# Recognizing a strand edge on a bacterial glycosyltransferase-like protein

An exposed strand edge poses a double chemical problem. Its backbone groups need hydrogen-bond partners once water is displaced, while the surrounding side chains, some oily and some charged, need a complementary surface. Here such a site lies among helices on a bacterial glycosyltransferase subfamily 4-like N-terminal domain-containing protein, and the partner is a 63-residue minibinder.

Target sequence: MIHILNQFIWPDAAPTGVLAEQLAEHMTAAGADTVLVGCSGSYRPDDRPAPACRVVRLEAGTGRRYSFASTLAGYWACRRAFAGYIAAQVRAGDTVVVTSAPPTTIPLHALIRQRGARSVYWLQDYYPELLRGVWDYPSPIRRAVRAYFDTRLARWDTVVRVAGNLGYDGTNAVLIRNWPSVRHFEAAEPEPRTAVYFGNIGYAHDVDALVATCEALRRDGYTVAVQGDGPGLRRMPDWIERRPPVPGPQLRACYLRAEVHLVAAHPEIRGAVFPSKLWNSRAAGRRIVSSGFAGEMAAELELALLCDLDEPLRQWHALLT

Starting binder sequence: MIRLKAPDGSVAFVDDDFLRFPADIIFGNDENGYRVAVLFLENGRYIVRAVDPDGKLYTYDSR

Here is the predicted structure of the unmutated complex.
Amino acid sequence: MIHILNQFIWPDAAPTGVLAEQLAEHMTAAGADTVLVGCSGSYRPDDRPAPACRVVRLEAGTGRRYSFASTLAGYWACRRAFAGYIAAQVRAGDTVVVTSAPPTTIPLHALIRQRGARSVYWLQDYYPELLRGVWDYPSPIRRAVRAYFDTRLARWDTVVRVAGNLGYDGTNAVLIRNWPSVRHFEAAEPEPRTAVYFGNIGYAHDVDALVATCEALRRDGYTVAVQGDGPGLRRMPDWIERRPPVPGPQLRACYLRAEVHLVAAHPEIRGAVFPSKLWNSRAAGRRIVSSGFAGEMAAELELALLCDLDEPLRQWHALLT
Amino acid sequence: MIRLKAPDGSVAFVDDDFLRFPADIIFGNDENGYRVAVLFLENGRYIVRAVDPDGKLYTYDSR
């Protein structure tokens, strides 16, 4: 049996949870005995249909993130719930896939091994580098945090990295990229000379590079907008149109209307994350224009842009069977 | 048109339109189903890579 564990699952719309659902559906449709496991709390509920797979929802904590403390409490409650599930439900010969949501699940390899099962860690976010982006800690502390995470990751049977820029490079690492969460875009003509950045602009984004790209597009006759939110918007000139975040169905239409989708680098946390919004831009079939990418990050973006969008699920199937 | 080469010596052609946007990388799909990426480098150098529907890689280096 295959168990796929993520903190938030259907009906929650969190991106990592949606990818976990789609993996569980894929494995179920392929004839593998598969269960999707998550916690009862919800971060962003959504009215989408139940996934075509077995679902288990564990009672654990709140899905709401009002503060750092409430988020951390939810992480520990989820770890406890997953530990209880593994002890009660996992059998010898099973496979357990655990995402990095929440990051407190990283020690669970030990319980999975006690049950005689194979452990797979799905590394969506590399927290040592992500925490560096939030706090500028001294070099010895950064090394200690990294050593803690890397020694735990090395104990998993397999660590799946979603991009080559993620800072974990242990011998048990394999690369399986993410895929578009939106499976179908209807064919539509874009609005000519429209360029839109979709999503959050945080402190870690290279806003200066993004603005320079926006200015060049404006000079070339483009309408330029940001569809989203975030503190980085304060650093952008007023002439760039601000559009509020929209829910999934309206967001799909916005993707189709934009001729050009903008992607910005996050150089301070380049080893922590990959710009996951890329995948829906790829599926929409729109042009993608990047800002602030250099070195290894640019090489990784190029590989992701050129990859086959259907290959990741085939790679997961091969890994899990 | 930009002429790209595969390691086996075969060639592919993509539109110059991929060179018009100001960026580090520009990506798009062409009319023939190629996935095309342009990587802009220092000193005006750029590399164009294209992948055909069968997964075959073609490259052009402006150098």

All structures and binding outcomes here are computed predictions, and none comes from an assay. Substitutions are always in the binder, and residues numbered above 200 belong to the target.

Initially, the binder's third strand pairs with the target's backbone at Ile288 and Ser290. Phe21 rests on a neighboring hydrophobic patch, while Arg35, Ala37, Arg49 and Val51 gather around helical Leu306. Each mutant is compared with the baseline, the best design so far.

## Ala23Met and Ile26Arg

Loop residue Ala23 grazes Val289 and Ser290, and Ile26, on the third strand, lies against Val289. The mutant is predicted to destabilize the complex severely. No reliable pose emerges, possibly because a charge replaces a nonpolar contact, though the larger methionine may also interfere.

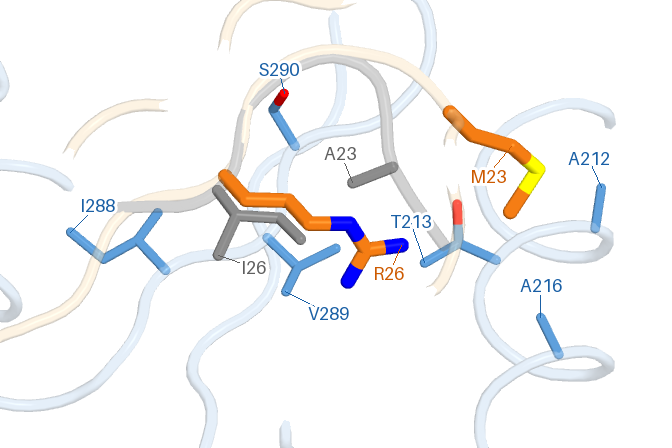
Ala23Met and Ile26Arg near Val289 and Ser290, with old side chains gray, new ones orange and target residues blue. The close-ups each come from a single predicted structure, whose polar contacts are dashed; the discussion ignores those that don't recur across predictions.

## Phe21Leu and Arg35Gln

From its loop, Phe21 covers Leu217, Tyr222 and Val289. Arg35, on the fourth strand, hydrogen-bonds to the backbone of Leu306 and Cys307, close to the like-charged Arg282. This pair greatly underperforms in silico. Leu21 keeps only Tyr222, and Gln35 loses the hydrogen bonds. Either loss could outweigh any relief of charge repulsion.

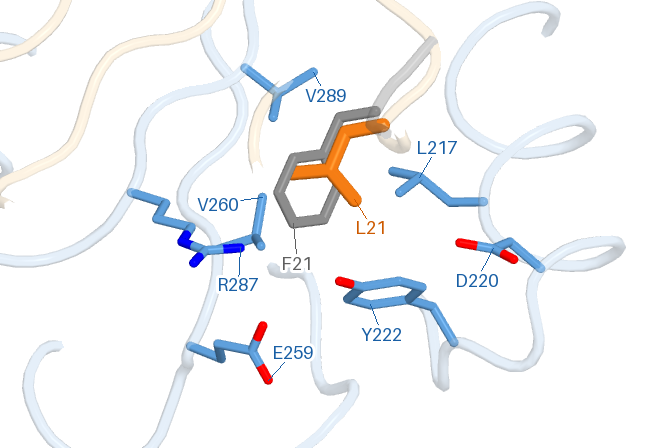
Phe21Leu beside target Leu217, Tyr222 and Val289.

## Asn29Phe

Asn29, on the third strand, only brushes Gly285. Phenylalanine is predicted to boost binding and enters the baseline. The ring lies against Arg282 and Gly285, and Leu39 gains contact with Glu302. A broad aromatic face probably covers surface that the small amide leaves open.

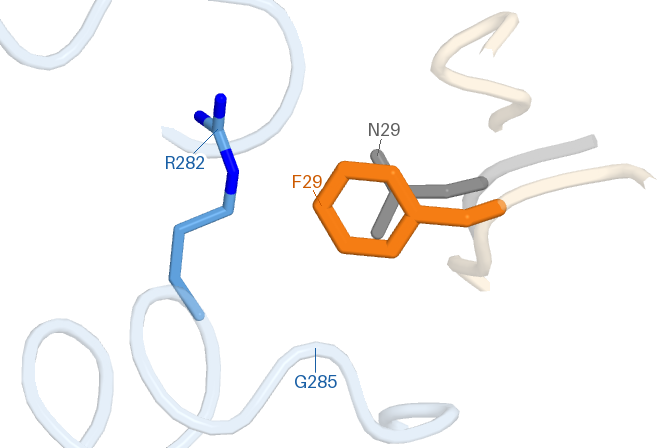
Asn29Phe with target Arg282 and Gly285.

## Ala23Glu, Arg35Thr and Ala37Glu

Ala23 sits at the fringe of Val289 and Ser290. Arg35 bonds to the target backbone and, like its strand neighbor Ala37, touches Leu306. The combination is computed to be highly unfavorable, with no dependable bound arrangement. Threonine probably lacks arginine's reach, and a carboxylate would be poorly solvated against Leu306.

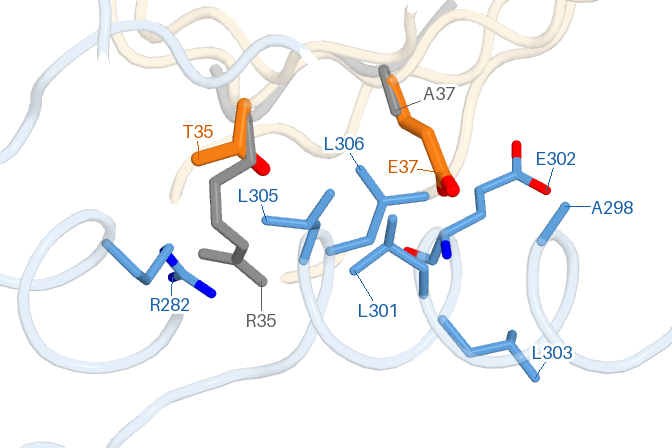
Arg35Thr and Ala37Glu, overlaid on the earlier design's pose, near target Arg282, Glu302 and Leu306.

## Ala23Leu, Arg35Phe and Ala37Trp

The same positions, one skirting Val289 and two contacting Leu306, now receive bulky hydrophobic residues. By the score, the mutant is far inferior, and its placement is uncertain. Phenylalanine cannot donate arginine's hydrogen bonds, and tryptophan may not fit where alanine does.

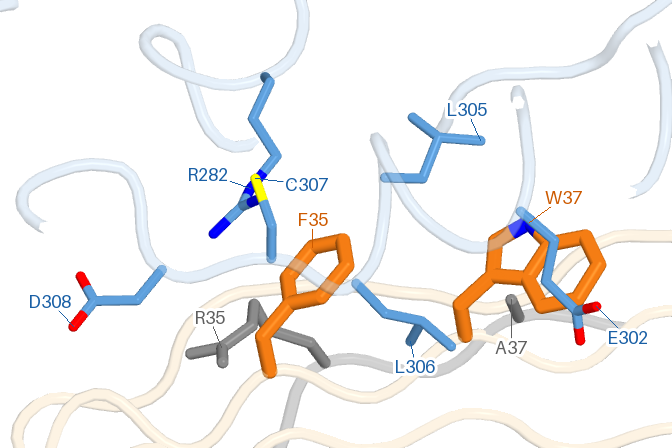
Arg35Phe and Ala37Trp near target Arg282, Leu306 and Cys307.

## Leu19Pro and Phe27Leu

Loop residue Leu19 has no persistent target contact. Phe27 pairs with the Ile288 backbone and lies against Arg282, Ile288 and Leu305. Together the substitutions are predicted to stabilize the complex, and both are kept.

The binder shifts: Pro19 meets Tyr222, Leu27 retains only glancing contacts, Phe21 gains Thr213 and Ala216, and Ile25 reaches Thr213. A salt bridge between Arg20 and Asp220 is among the losses. The benefit may come from this reseating as a whole, and neither substitution can be credited alone.

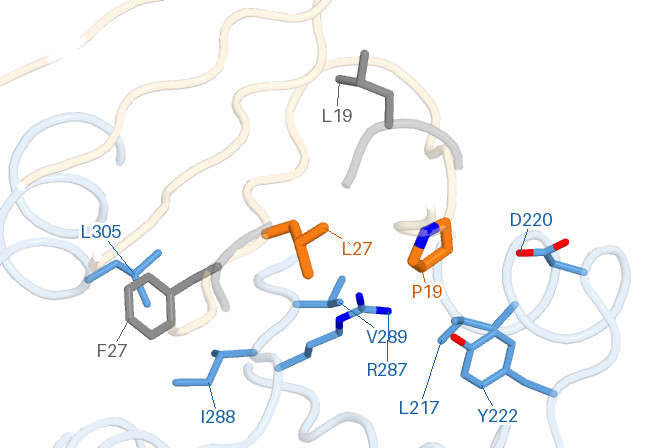
Phe27Leu and Leu19Pro with target Tyr222, Ile288 and Leu305.

## Asp24His and Arg35Val

In the shifted pose, Asp24 lightly touches Ser290, Gly292 and Phe293, while Arg35 still bonds to the Leu306 and Cys307 backbone. The mutant is predicted to diminish binding sharply and yields no trustworthy pose. Valine's side chain cannot make those bonds, a plausible cause, although histidine may contribute.

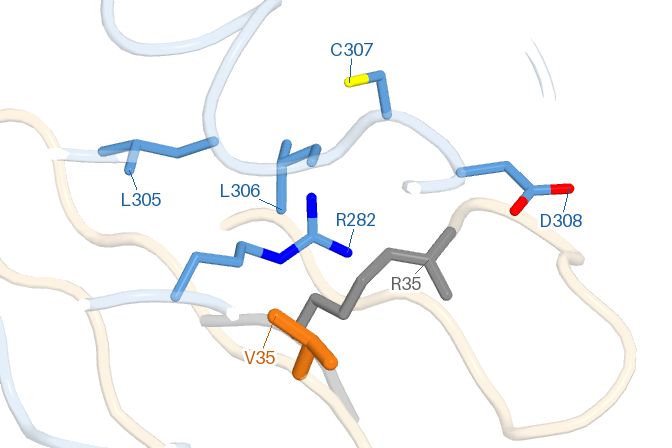
Arg35Val beside target Leu306, Cys307 and Asp308.

## Leu27Tyr, Gly28Val and Leu39Thr

Leu27 skims the target strand, Gly28 now supplies the backbone pairing with Ile288, and Leu39, on the fourth strand, leans on Glu302. In silico, this mutant underperforms by a wide margin.

Tyr27 hydrogen-bonds to Arg287, Val28 adds contact with Leu305, and Thr39 hydrogen-bonds to Glu302. The salt bridge from Asp17 to Arg287 disappears, as does Arg35's packing against Cys307. These mixed changes do not readily explain so large a decline.

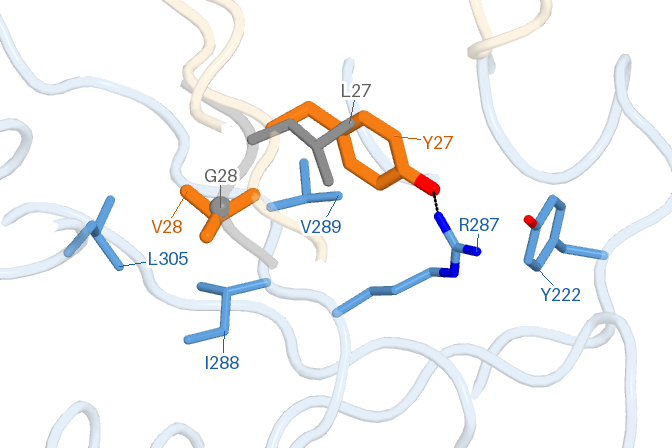
Leu27Tyr and Gly28Val near target Arg287, Ile288 and Leu305.

## Lys5Glu and Gly28Ser

Lys5, on the first strand, makes no lasting target contact, and Gly28 pairs with Ile288. Predicted binding is essentially unchanged, so the baseline stands. Ser28 preserves the pairing and reaches Leu305, perhaps offsetting the loss of the Asp17 salt bridge and of Arg35's packing against Cys307.

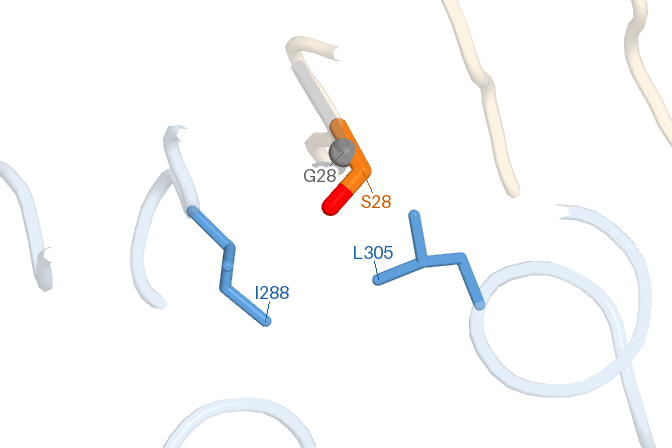
Gly28Ser with target Ile288 and Leu305.

## Ile25Ser

Ile25, on the third strand, rests against Thr213. Serine is computed to be about neutral and is not retained. It scarcely reaches Thr213, and Phe21 loses Ala216, but Ile26 gains Leu305. A large hydrophobic side chain thus seems dispensable at position 25 in this pose.

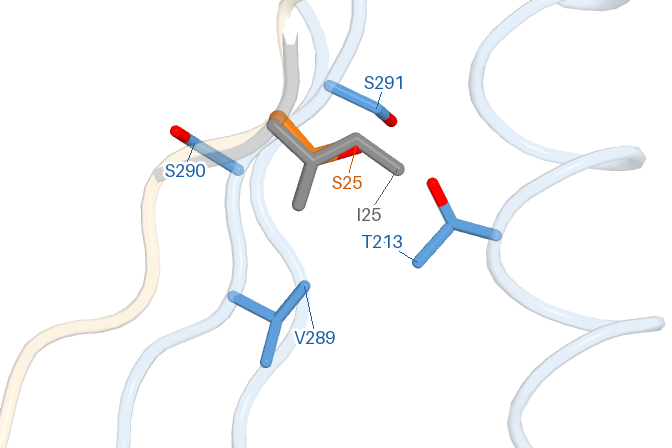
Ile25Ser near target Thr213 and Ser290.

## Gly9Asp, Ile25Ser and Gly28Ser

Gly9, on the second strand, has no regular target partner, whereas Ile25 touches Thr213 and Gly28 pairs with Ile288. The mutant is superior by the score and becomes the baseline.

Ser28 again meets Leu305, with the same losses at Asp17 and Arg35. Pro22 now settles against Ala212 and Thr213, and Asp24 gains a backbone hydrogen bond with Gly292. Ser25 makes only faint contact, and Asp9 none that persists. The serines may together allow closer seating, but an indirect effect of Asp9 cannot be excluded.

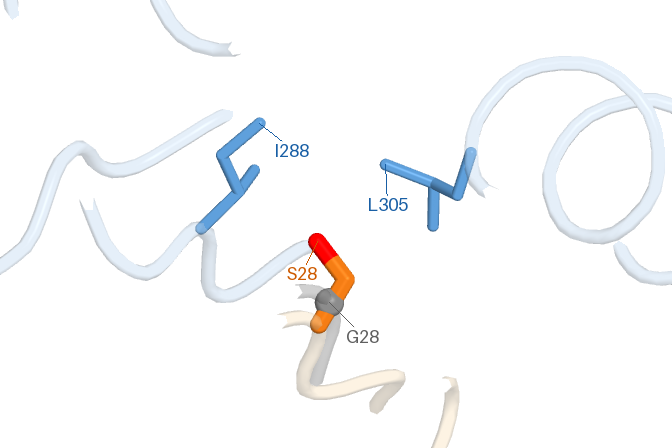
Gly28Ser alongside target Ile288 and Leu305.

## Pro19Val, Leu27Arg and Val36Glu

All three existing residues make marginal contacts: Pro19 with Asp220, Tyr222 and Arg287, Leu27 with the target strand, and Val36 with Leu306. Their replacement is predicted to destabilize the complex greatly. Arg27 lies against Arg287, suggesting charge repulsion. Val19 disengages, Glu36 remains peripheral, and Phe21, Asp24 and Ile26 each lose contact with a partner.

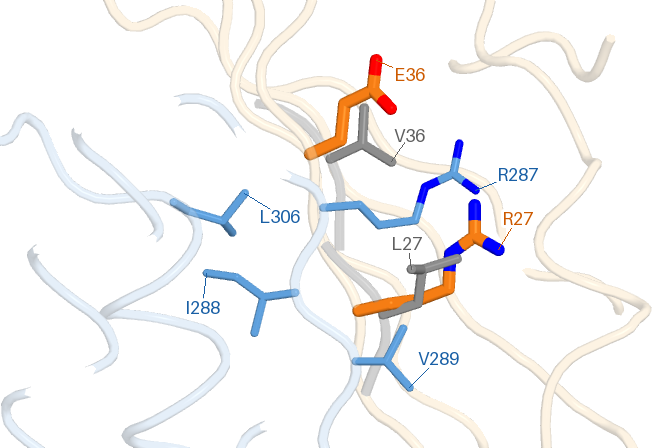
Leu27Arg and Val36Glu with target Arg287, Val289 and Leu306.

## Phe29Thr and Leu39Thr

Phe29 now lies against Arg287, and Leu39 against Glu302. The threonines are computed to be strongly unfavorable. Thr29 loses hold of the target, Thr39 hardly reaches Glu302, and Asp24 gives up its backbone bonds to Gly292 and Phe293. Threonine is probably too short to cover these long charged side chains, though the two effects are not separated.

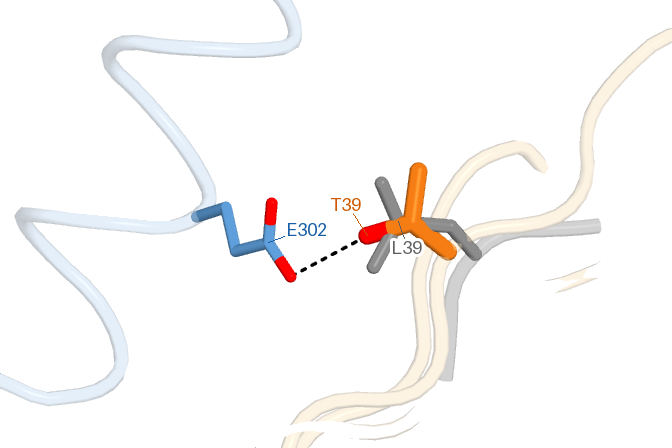
Leu39Thr beside target Glu302.

## Phe18Tyr, Leu39Arg and Arg49His

Loop residue Phe18 grazes Arg287. Leu39 touches Glu302, with which Arg49, on the fifth strand, forms a salt bridge. The mutant roughly ties with the baseline in silico and is set aside. Tyr18 and Arg39 make only slight contacts, but His49 hydrogen-bonds to Glu302, Ala37 also reaches that residue, and Asp24 meets Ala294. These gains may compensate for the lost salt bridge and leucine contact.

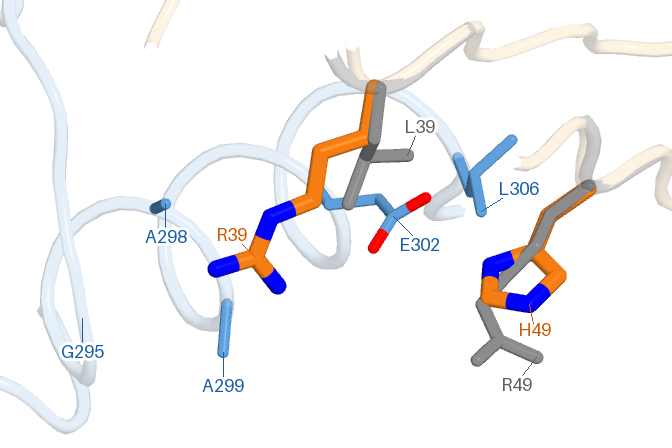
Arg49His and Leu39Arg near target Ala298, Glu302 and Leu306.

## Asp24Glu, Ser28Pro and Arg49Gln

Asp24 makes backbone hydrogen bonds with Gly292 and Phe293, Ser28 pairs with Ile288, and Arg49 forms its salt bridge to Glu302. The substitutions are predicted to diminish binding drastically, leaving no credible pose. Proline lacks an amide hydrogen and distorts strands, making it the likeliest cause, although it is not tested alone.

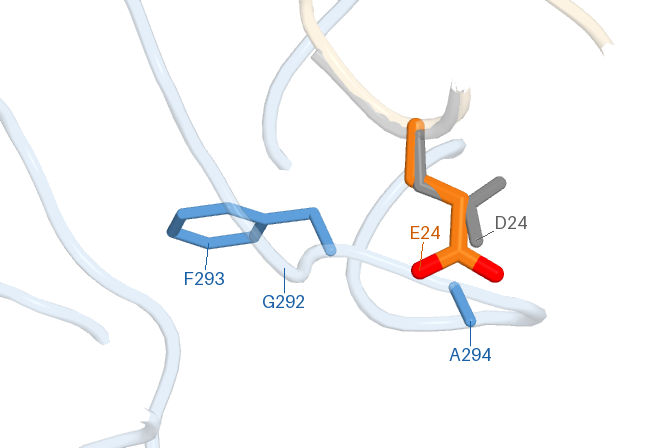
Asp24Glu with target Gly292, Phe293 and Ala294.

## The resulting design

The best design is the baseline established by Gly9Asp, Ile25Ser and Gly28Ser, which also carries Asn29Phe, Leu19Pro and Phe27Leu. It far outperforms the starting binder in silico, and its interface is predicted with confidence.

Final binder sequence: MIRLKAPDDSVAFVDDDFPRFPADSILSFDENGYRVAVLFLENGRYIVRAVDPDGKLYTYDSR

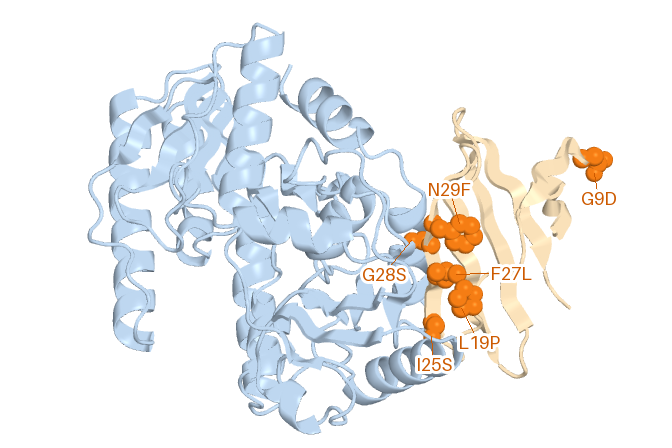
The whole final complex, with the target pale blue, the binder pale orange and side chains that differ from the start as orange spheres.

## What the target asks of a binder

The predictions favor a strand that pairs through its backbone, with position 24 meeting Gly292 and Phe293, position 26 meeting Ser290, and position 28 meeting Ile288. Small serines suit positions 25 and 28, at least together with Asp9.

Nonpolar side chains surround this pairing. Aromatic Phe21 and Pro22 cover the helix around Thr213, Ile26 meets Ala298, Leu301 and Leu305, and compact Ala37 and Val51 touch Leu306. The models also favor an aromatic ring at 29 against Arg287, arginine at 35 for the Leu306 and Cys307 backbone, and a hydrogen-bond donor at 49 for Glu302, with Leu39 alongside.

The features to avoid are inferred from combined substitutions and are therefore less certain. They include replacing Arg35, shrinking Phe21 or Phe29, arginine at 26 or 27, bulk or charge at 37, threonine at 39, and proline within the pairing strand.